Mutating a minibinder against a Rieske domain-containing protein

The target was a Rieske domain-containing protein from Actinomycetes.

Target sequence: MSDTEEGWCALTDASEVEEDDVVCVNLRGHAYAVFNIGGDYYVTDDCCTHQEASLSEGYVQDDTVECPRHQGVFHIPTGKAMGPPLTRPLRVHQARVDHGKVWVRVSE

Starting binder sequence: SRSREVVREAGRRALAFIRQFARENPGNTDPGDFRRFLEERLPALREELFPLIPPEAYPEVERHINRLADKAVRFFARQ

Predicted complex (target, then binder):
């Protein structure tokens, strides 16, 4: 029995996320932001760490996203806050694309 | 790829247009005015970018540029 199979949940079809864009997906009461950066997929928390803004409503540029409420910028692959007003990194989850779907590894 | 690089540059230019519009039109938050501003400038952007890619890539890159333009208007409207 593979731990990988038991720890992974499907979020959305990969085709639902346009290249250089982001969508919000709710799973088990938690909102995720699913990014497609040049065909590579990343999954983060959707809630901006500065608070209450939805990153899926932000503007993706290259490998960053600009928060619509605070103009804060995160580096998507690492979650690094790229300067003020942000002070804490964004949580980036393990993700993969398999059989045309984006999966996230859910840690218990 | 060269096409992916051009799409990324179009995204950078779309964000720069948002900032330019805000500088030149302080207090104007109308997404329709921004859309017109952007539409006036997109032809020149295409003339700058399309020579960098092969002609068979033009339809796909055009689709992405149009998507990025629409996204820029929506992002502007939320600010």
């Amino acid at each position: 029995m593979s731990d990988t199979e038991e720890g992974w949940c499907a979020l959305t079809d990969a085709s639902e996320v346009e290249e250089d864009d982001v969508v919000c997906v709710n799973l088990r009461g938690h909102a995720y932001a699913v990014f497609n950066i040049g065909g590579d997929y990343y999954v983060t928390d959707d809630c901006c760490t500065h608070q209450e803004a939805s990153l899926s409503e932000g503007y993706v540029q290259d490998d960053t996203v600009e928060c619509p409420r605070h103009q804060g910028v995160f580096h998507i692959p690492t979650g690094k806050a790229m300067g003020p007003p942000l002070t804490r990194p964004l949580r980036v989850h393990q993700a993969r694309v398999d059989h045309g779907k984006v999966w996230v590894r859910v840690s218990e | 790829s060269r096409s992916r690089e051009v799409v990324r540059e179009a995204g950078r230019r779309a964000l720069a247009f948002i900032r330019q519009f805000a500088r030149e039109n302080p207090g104007n938050t109308d997404p329709g005015d921004f859309r017109r501003f952007l539409e006036e400038r997109l032809p020149a952007l295409r003339e700058e970018l399309f020579p960098l890619i092969p002609p068979e890539a033009y339809p796909e890159v055009e689709r992405h540029i149009n998507r990025l333009a629409d996204k820029a208007v929506r992002f502007f409207a939320r600010q």

All structures and binding outcomes described here were computed, and none was measured.

The first design carried Lys71→Asn in helix 3 of the binder, where the lysine had formed a salt bridge with target Asp21 and rested against target Tyr59. Predicted binding was greatly reduced, and the starting binder remained the parent sequence. No reliable complex emerged, probably because the short, neutral asparagine could supply neither the reach nor the charge of lysine.

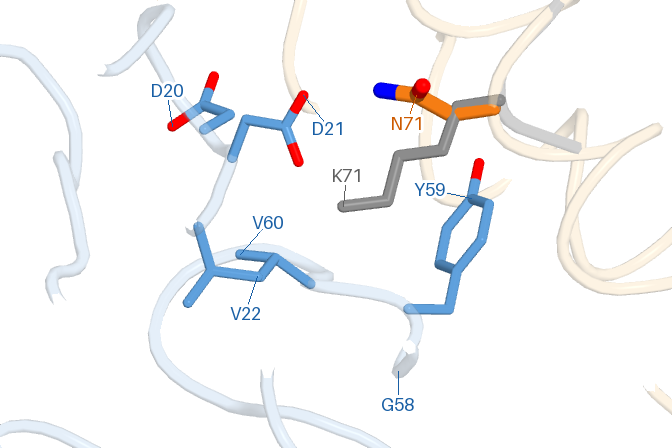
Lys71→Asn laid onto the parent pose near target Asp21 and Tyr59, with the old side chain in gray, the new one in orange and target residues in blue. Only one of the repeated predictions is pictured each time, with dashes for its possible hydrogen bonds; the text goes by what most predictions agree on, which may be fewer bonds.

His64→Arg changed a helix 3 residue that had no consistent contact with the target. This design was expected to be a stronger binder and became the parent sequence. Arg64 formed salt bridges with target Glu19 and Asp20, and binder Arg4 also paired with that aspartate. A long, positive side chain apparently reached an acidic patch that histidine could not use.

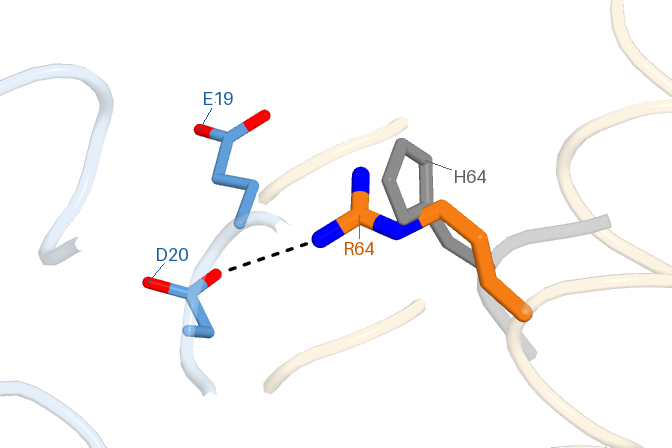
His64→Arg beside target Glu19 and Asp20.

In helix 1, Ala14→Arg replaced a small residue that only grazed target Tyr59. The calculation strongly disfavored the mutation, and it was dropped. The binder could no longer be placed with confidence, which suggested that a long, charged group fitted poorly beside the aromatic ring.

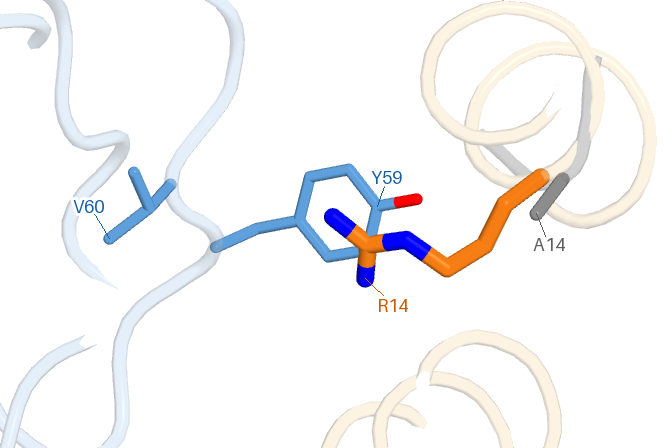
Ala14→Arg laid onto the parent pose, with target Tyr59 and Val60.

Lys71→His exchanged the binder lysine that lay against target Asp21 and paired with its charge. A much weaker binder was predicted, so lysine stayed. The model found no dependable binding mode. Histidine, like asparagine, is shorter than lysine and largely uncharged, so both results pointed to a need for a positive charge that could reach the aspartate.

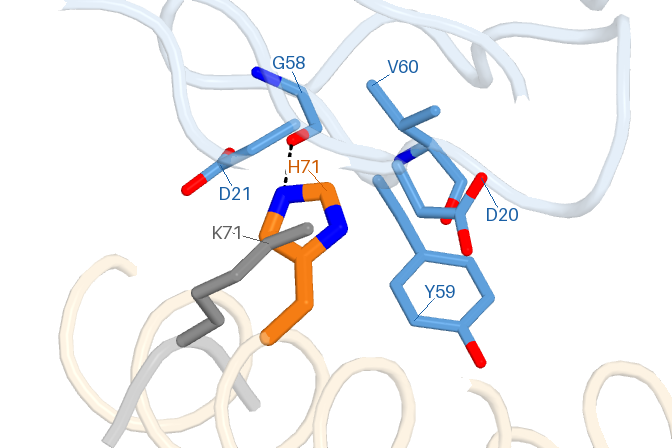
Lys71→His with target Asp20, Asp21 and Tyr59.

Arg63→Ala removed a helix 3 side chain that had made a salt bridge with target Glu18. The mutation was predicted to be deleterious and was not kept. Ala63 made no lasting contact, and neighboring Arg64 lost its bridges to target Glu19 and Asp20. Arg63 may therefore have helped hold this part of the helix against the acidic stretch.

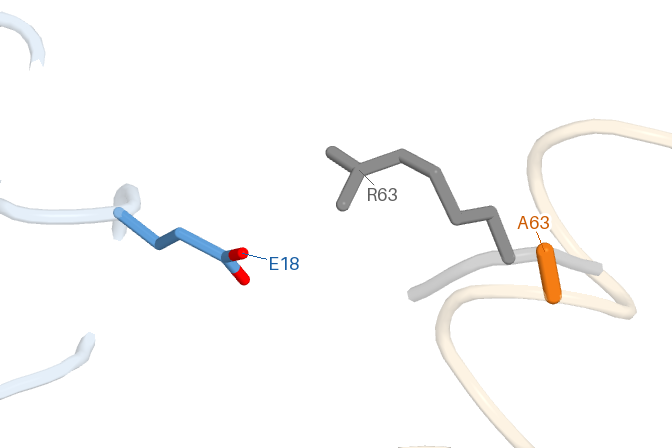
Arg63→Ala next to target Glu18.

Leu15→Phe put an aromatic ring in helix 1, where leucine had nestled against target Tyr59. It was predicted to be highly damaging, and the parent sequence stood. The resulting pose was too uncertain to interpret, but the larger, rigid ring may not have fitted the space beside the tyrosine.

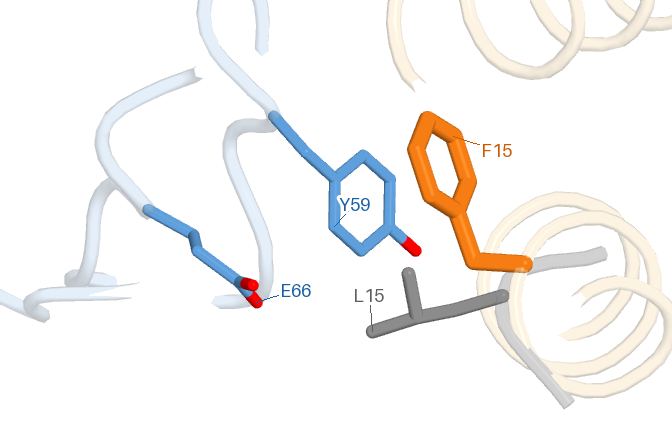
Leu15→Phe with target Tyr59 and Glu66.

The next design carried Arg12→Tyr. This helix 1 arginine had formed a salt bridge with target Asp62 and met target Gln61 through packing and a backbone hydrogen bond. Predicted binding was essentially unchanged, and the mutation was not adopted. Tyr12 preserved the Gln61 contacts while touching and hydrogen bonding to Asp62, and several contacts elsewhere were rearranged. The new interactions seemed to make up for the lost charge.

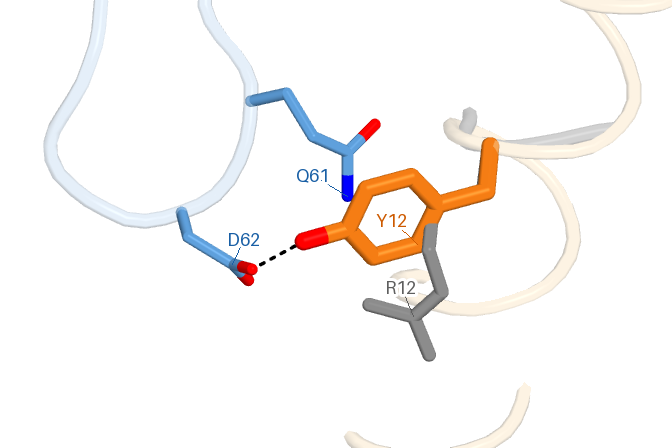
Arg12→Tyr alongside target Gln61 and Asp62.

Leu68→Val shortened a helix 3 residue that had only brushed target Tyr59. The change was predicted to be neutral, so leucine was retained. The binder shifted, bringing Val68 against the tyrosine, while binder Arg8 moved from target Gln61 and Asp62 to Glu19 and Asp20. Gains and losses probably balanced.

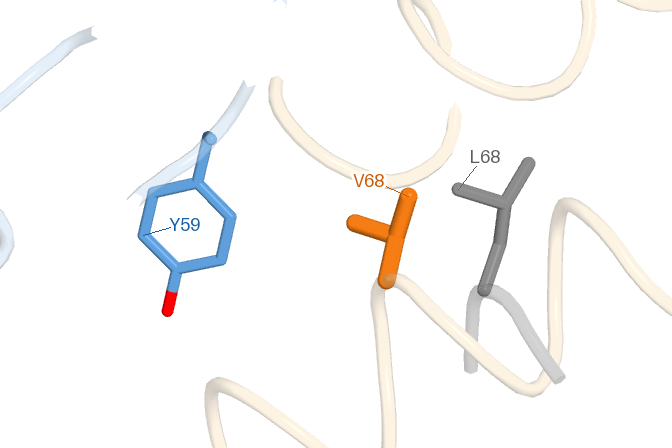
Leu68→Val near target Tyr59, with the parent binder laid onto the new pose.

Arg19→Gly took away the helix 1 side chain that had paired with target Glu66. The design was expected to be a far weaker binder and was set aside. It gave no trustworthy pose. Glycine cannot form the salt bridge and also tends to destabilize helices, and either effect could have contributed.

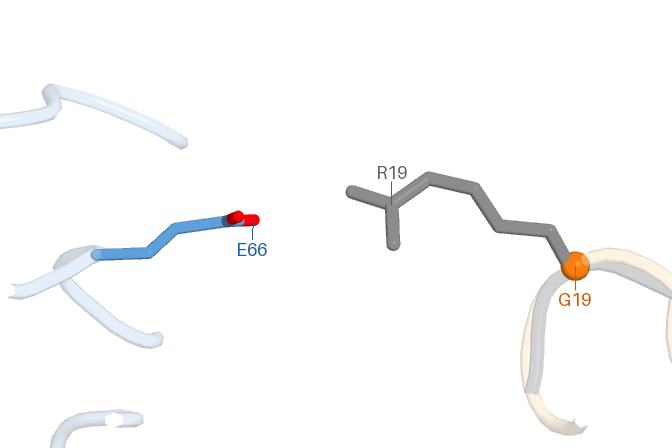
Arg19→Gly laid onto the parent pose, with target Glu66.

Arg19→Tyr replaced the same salt-bridge partner of target Glu66 with a polar aromatic residue. Predicted binding was reduced, and arginine stayed. Tyr19 hydrogen bonded to Glu66 and lay against both it and target Gln71, while binder Arg64 lost its bridge to target Glu19. A neutral hydrogen bond appeared to be only a partial substitute for the charge pair.

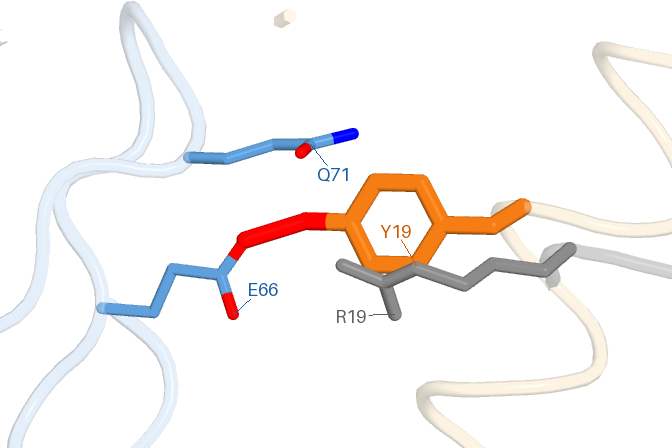
Arg19→Tyr with target Glu66 and Gln71.

Arg4→Glu reversed a charge near the start of helix 1, where arginine had bridged target Glu19 and Asp20 and touched Gly38. The calculation disfavored this design, leaving the parent sequence in place. Glu4 sat close to the like charge of target Glu19, making repulsion and the lost bridges a likely explanation. Binder Arg63 also lost its bridge to target Glu18, although binder Arg74 gained one to target Asp21.

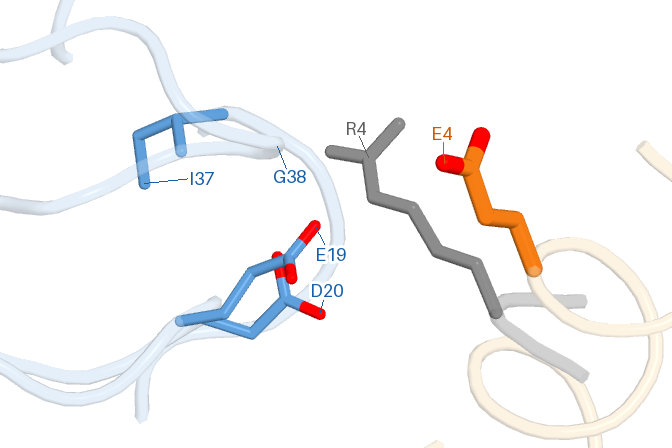
Arg4→Glu among target Glu19, Asp20, Ile37 and Gly38.

Phe75→Ile altered the helix 3 residue whose ring had covered target Gly58, Tyr59, Glu66 and Pro68. Predicted binding was sharply reduced, and the mutation was discarded. No well-defined complex was obtained. The smaller, branched isoleucine probably could not reproduce the broad contact of a flat ring.

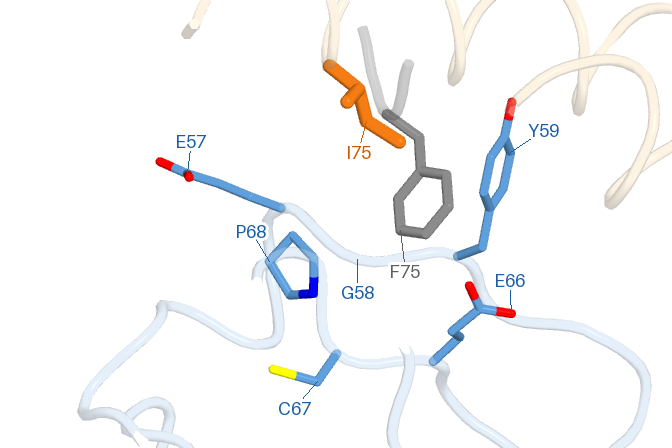
Phe75→Ile with target Gly58, Tyr59, Glu66 and Pro68.

Phe75→Trp offered a larger ring to the same target patch of Gly58, Tyr59, Glu66 and Pro68. This was predicted to be severely deleterious, so phenylalanine remained. The binder's placement was again uncertain. Together with the isoleucine result, this suggested that the patch required a particular size and shape, beyond simple hydrophobic or aromatic character.

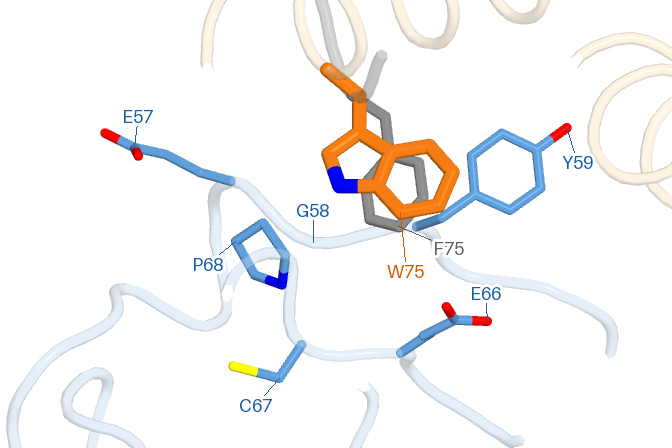
Phe75→Trp laid onto the parent pose, with target Gly58, Tyr59, Glu66 and Pro68.

Leu15→Ile swapped the binder leucine on target Tyr59 for its isomer. The result was expected to be a weaker binder and was not carried forward. Ile15 still touched the tyrosine, as binder Lys71 now did too, so the contacts did not explain the loss. Branching next to the backbone may have suited the helix or the local fit less well.

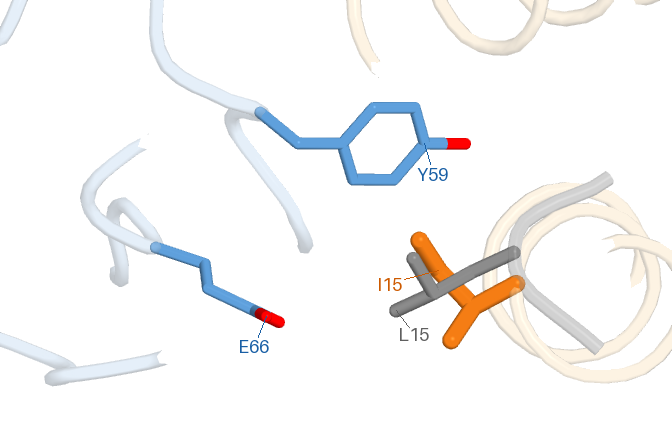
Leu15→Ile beside target Tyr59 and Glu66.

Near the end of helix 3, Arg78→Leu replaced a residue that had leaned on target Glu57 and formed a salt bridge with it. The mutation was predicted to be beneficial and joined Arg64 in the parent sequence. Leu78 stayed against Glu57 and also reached target Pro68. Nonpolar contact with the proline ring was plausibly worth more than a salt bridge at the edge of the interface, where water competes for charges.

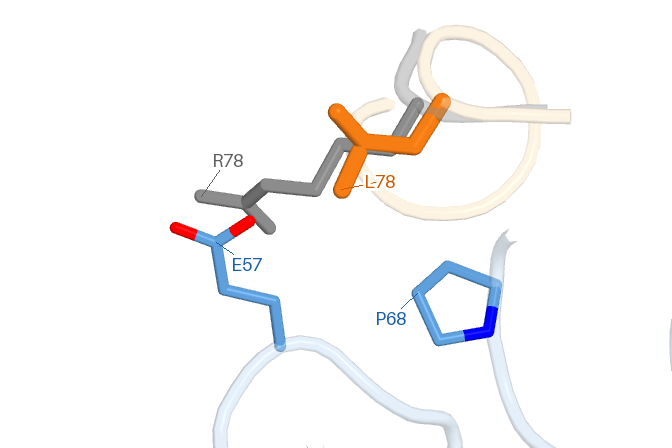
Arg78→Leu with target Glu57 and Pro68.

Leu68→Ile changed the branching of the binder residue that lightly touched target Tyr59. Predicted binding was reduced relative to the new parent sequence, which was kept. As with valine, the new side chain met the tyrosine and the binder shifted. Binder Arg8 left target Gln61 and Asp62 for Asp20, binder Arg64 gained hydrogen bonds to the target backbone, and binder Arg4 came off target Gly38. These changes did not clearly show why isoleucine fared worse than valine.

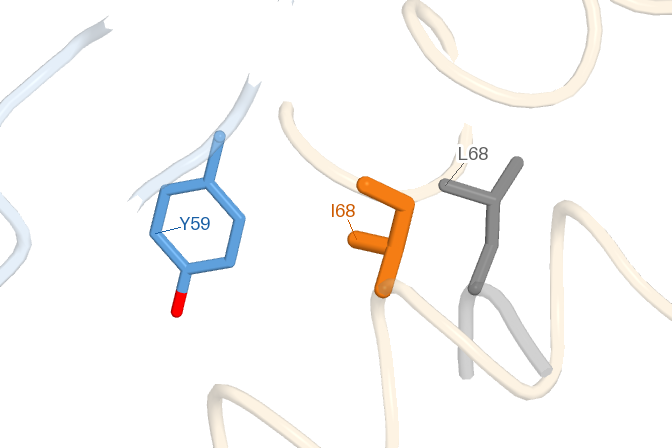
Leu68→Ile near target Tyr59, with the parent binder laid onto the new pose.

Ala14→Ile enlarged the helix 1 residue at the fringe of target Tyr59. The calculation favored this design, and it became the parent sequence. Ile14 still made only marginal contact with the tyrosine. Binder Arg8 traded its bridge to target Asp62 for one to Asp20, which binder Arg4 and Arg64 released. The contacts offered no clear reason for the gain, though a nonpolar side chain may have improved packing within the binder in a way that arginine could not.

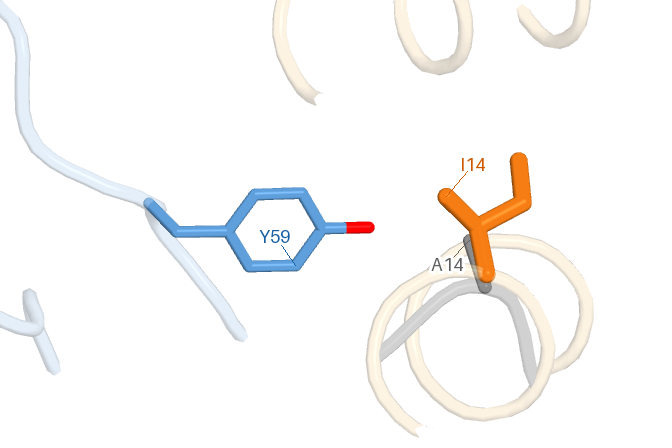
Ala14→Ile next to target Tyr59.

The best design overall combined Ala14→Ile + His64→Arg + Arg78→Leu. Its predicted binding was greatly improved over that of the starting binder, and its interface was modelled with confidence.

Final binder sequence: SRSREVVREAGRRILAFIRQFARENPGNTDPGDFRRFLEERLPALREELFPLIPPEAYPEVERRINRLADKAVRFFALQ

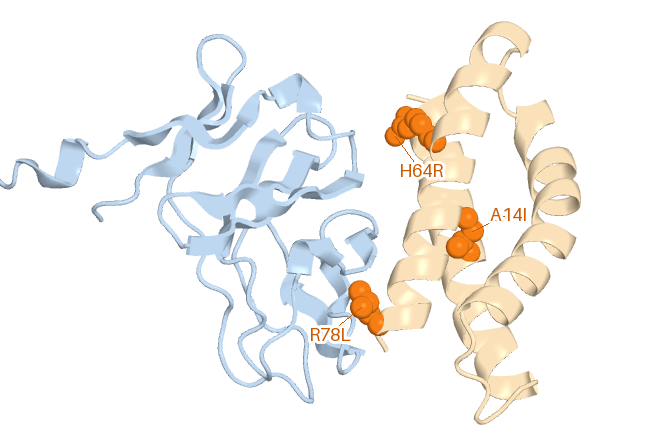
The whole final complex, with the target in pale blue, the binder in pale orange and the side chains that differ from the start as orange spheres.

Taken together, the predictions favored a closely fitted nonpolar center around target Tyr59 and Pro68. On the binder, that meant phenylalanine at position 75, leucine at 15 and 78, and isoleucine just off the interface at 14. Around this center they favored long, positive side chains facing the target's acids: binder Lys71 with target Asp21, Arg19 with Glu66, Arg63 with Glu18 and Arg4 with Glu19. Arginine was also preferred to histidine at binder position 64, although its bridges did not persist in the final model. Binder Arg8, Arg67 and Arg74 made further salt bridges but were never mutated, while tyrosine at 12 and valine at 68 were tolerated without gain.

The predictions argued most strongly against resizing binder Phe75, placing a ring at 15, arginine at 14 or glycine at 19, and replacing Lys71 with a shorter, neutral residue. They also disfavored an acid at binder position 4, loss of the charge at 19 or 63, and isoleucine at 15 or 68.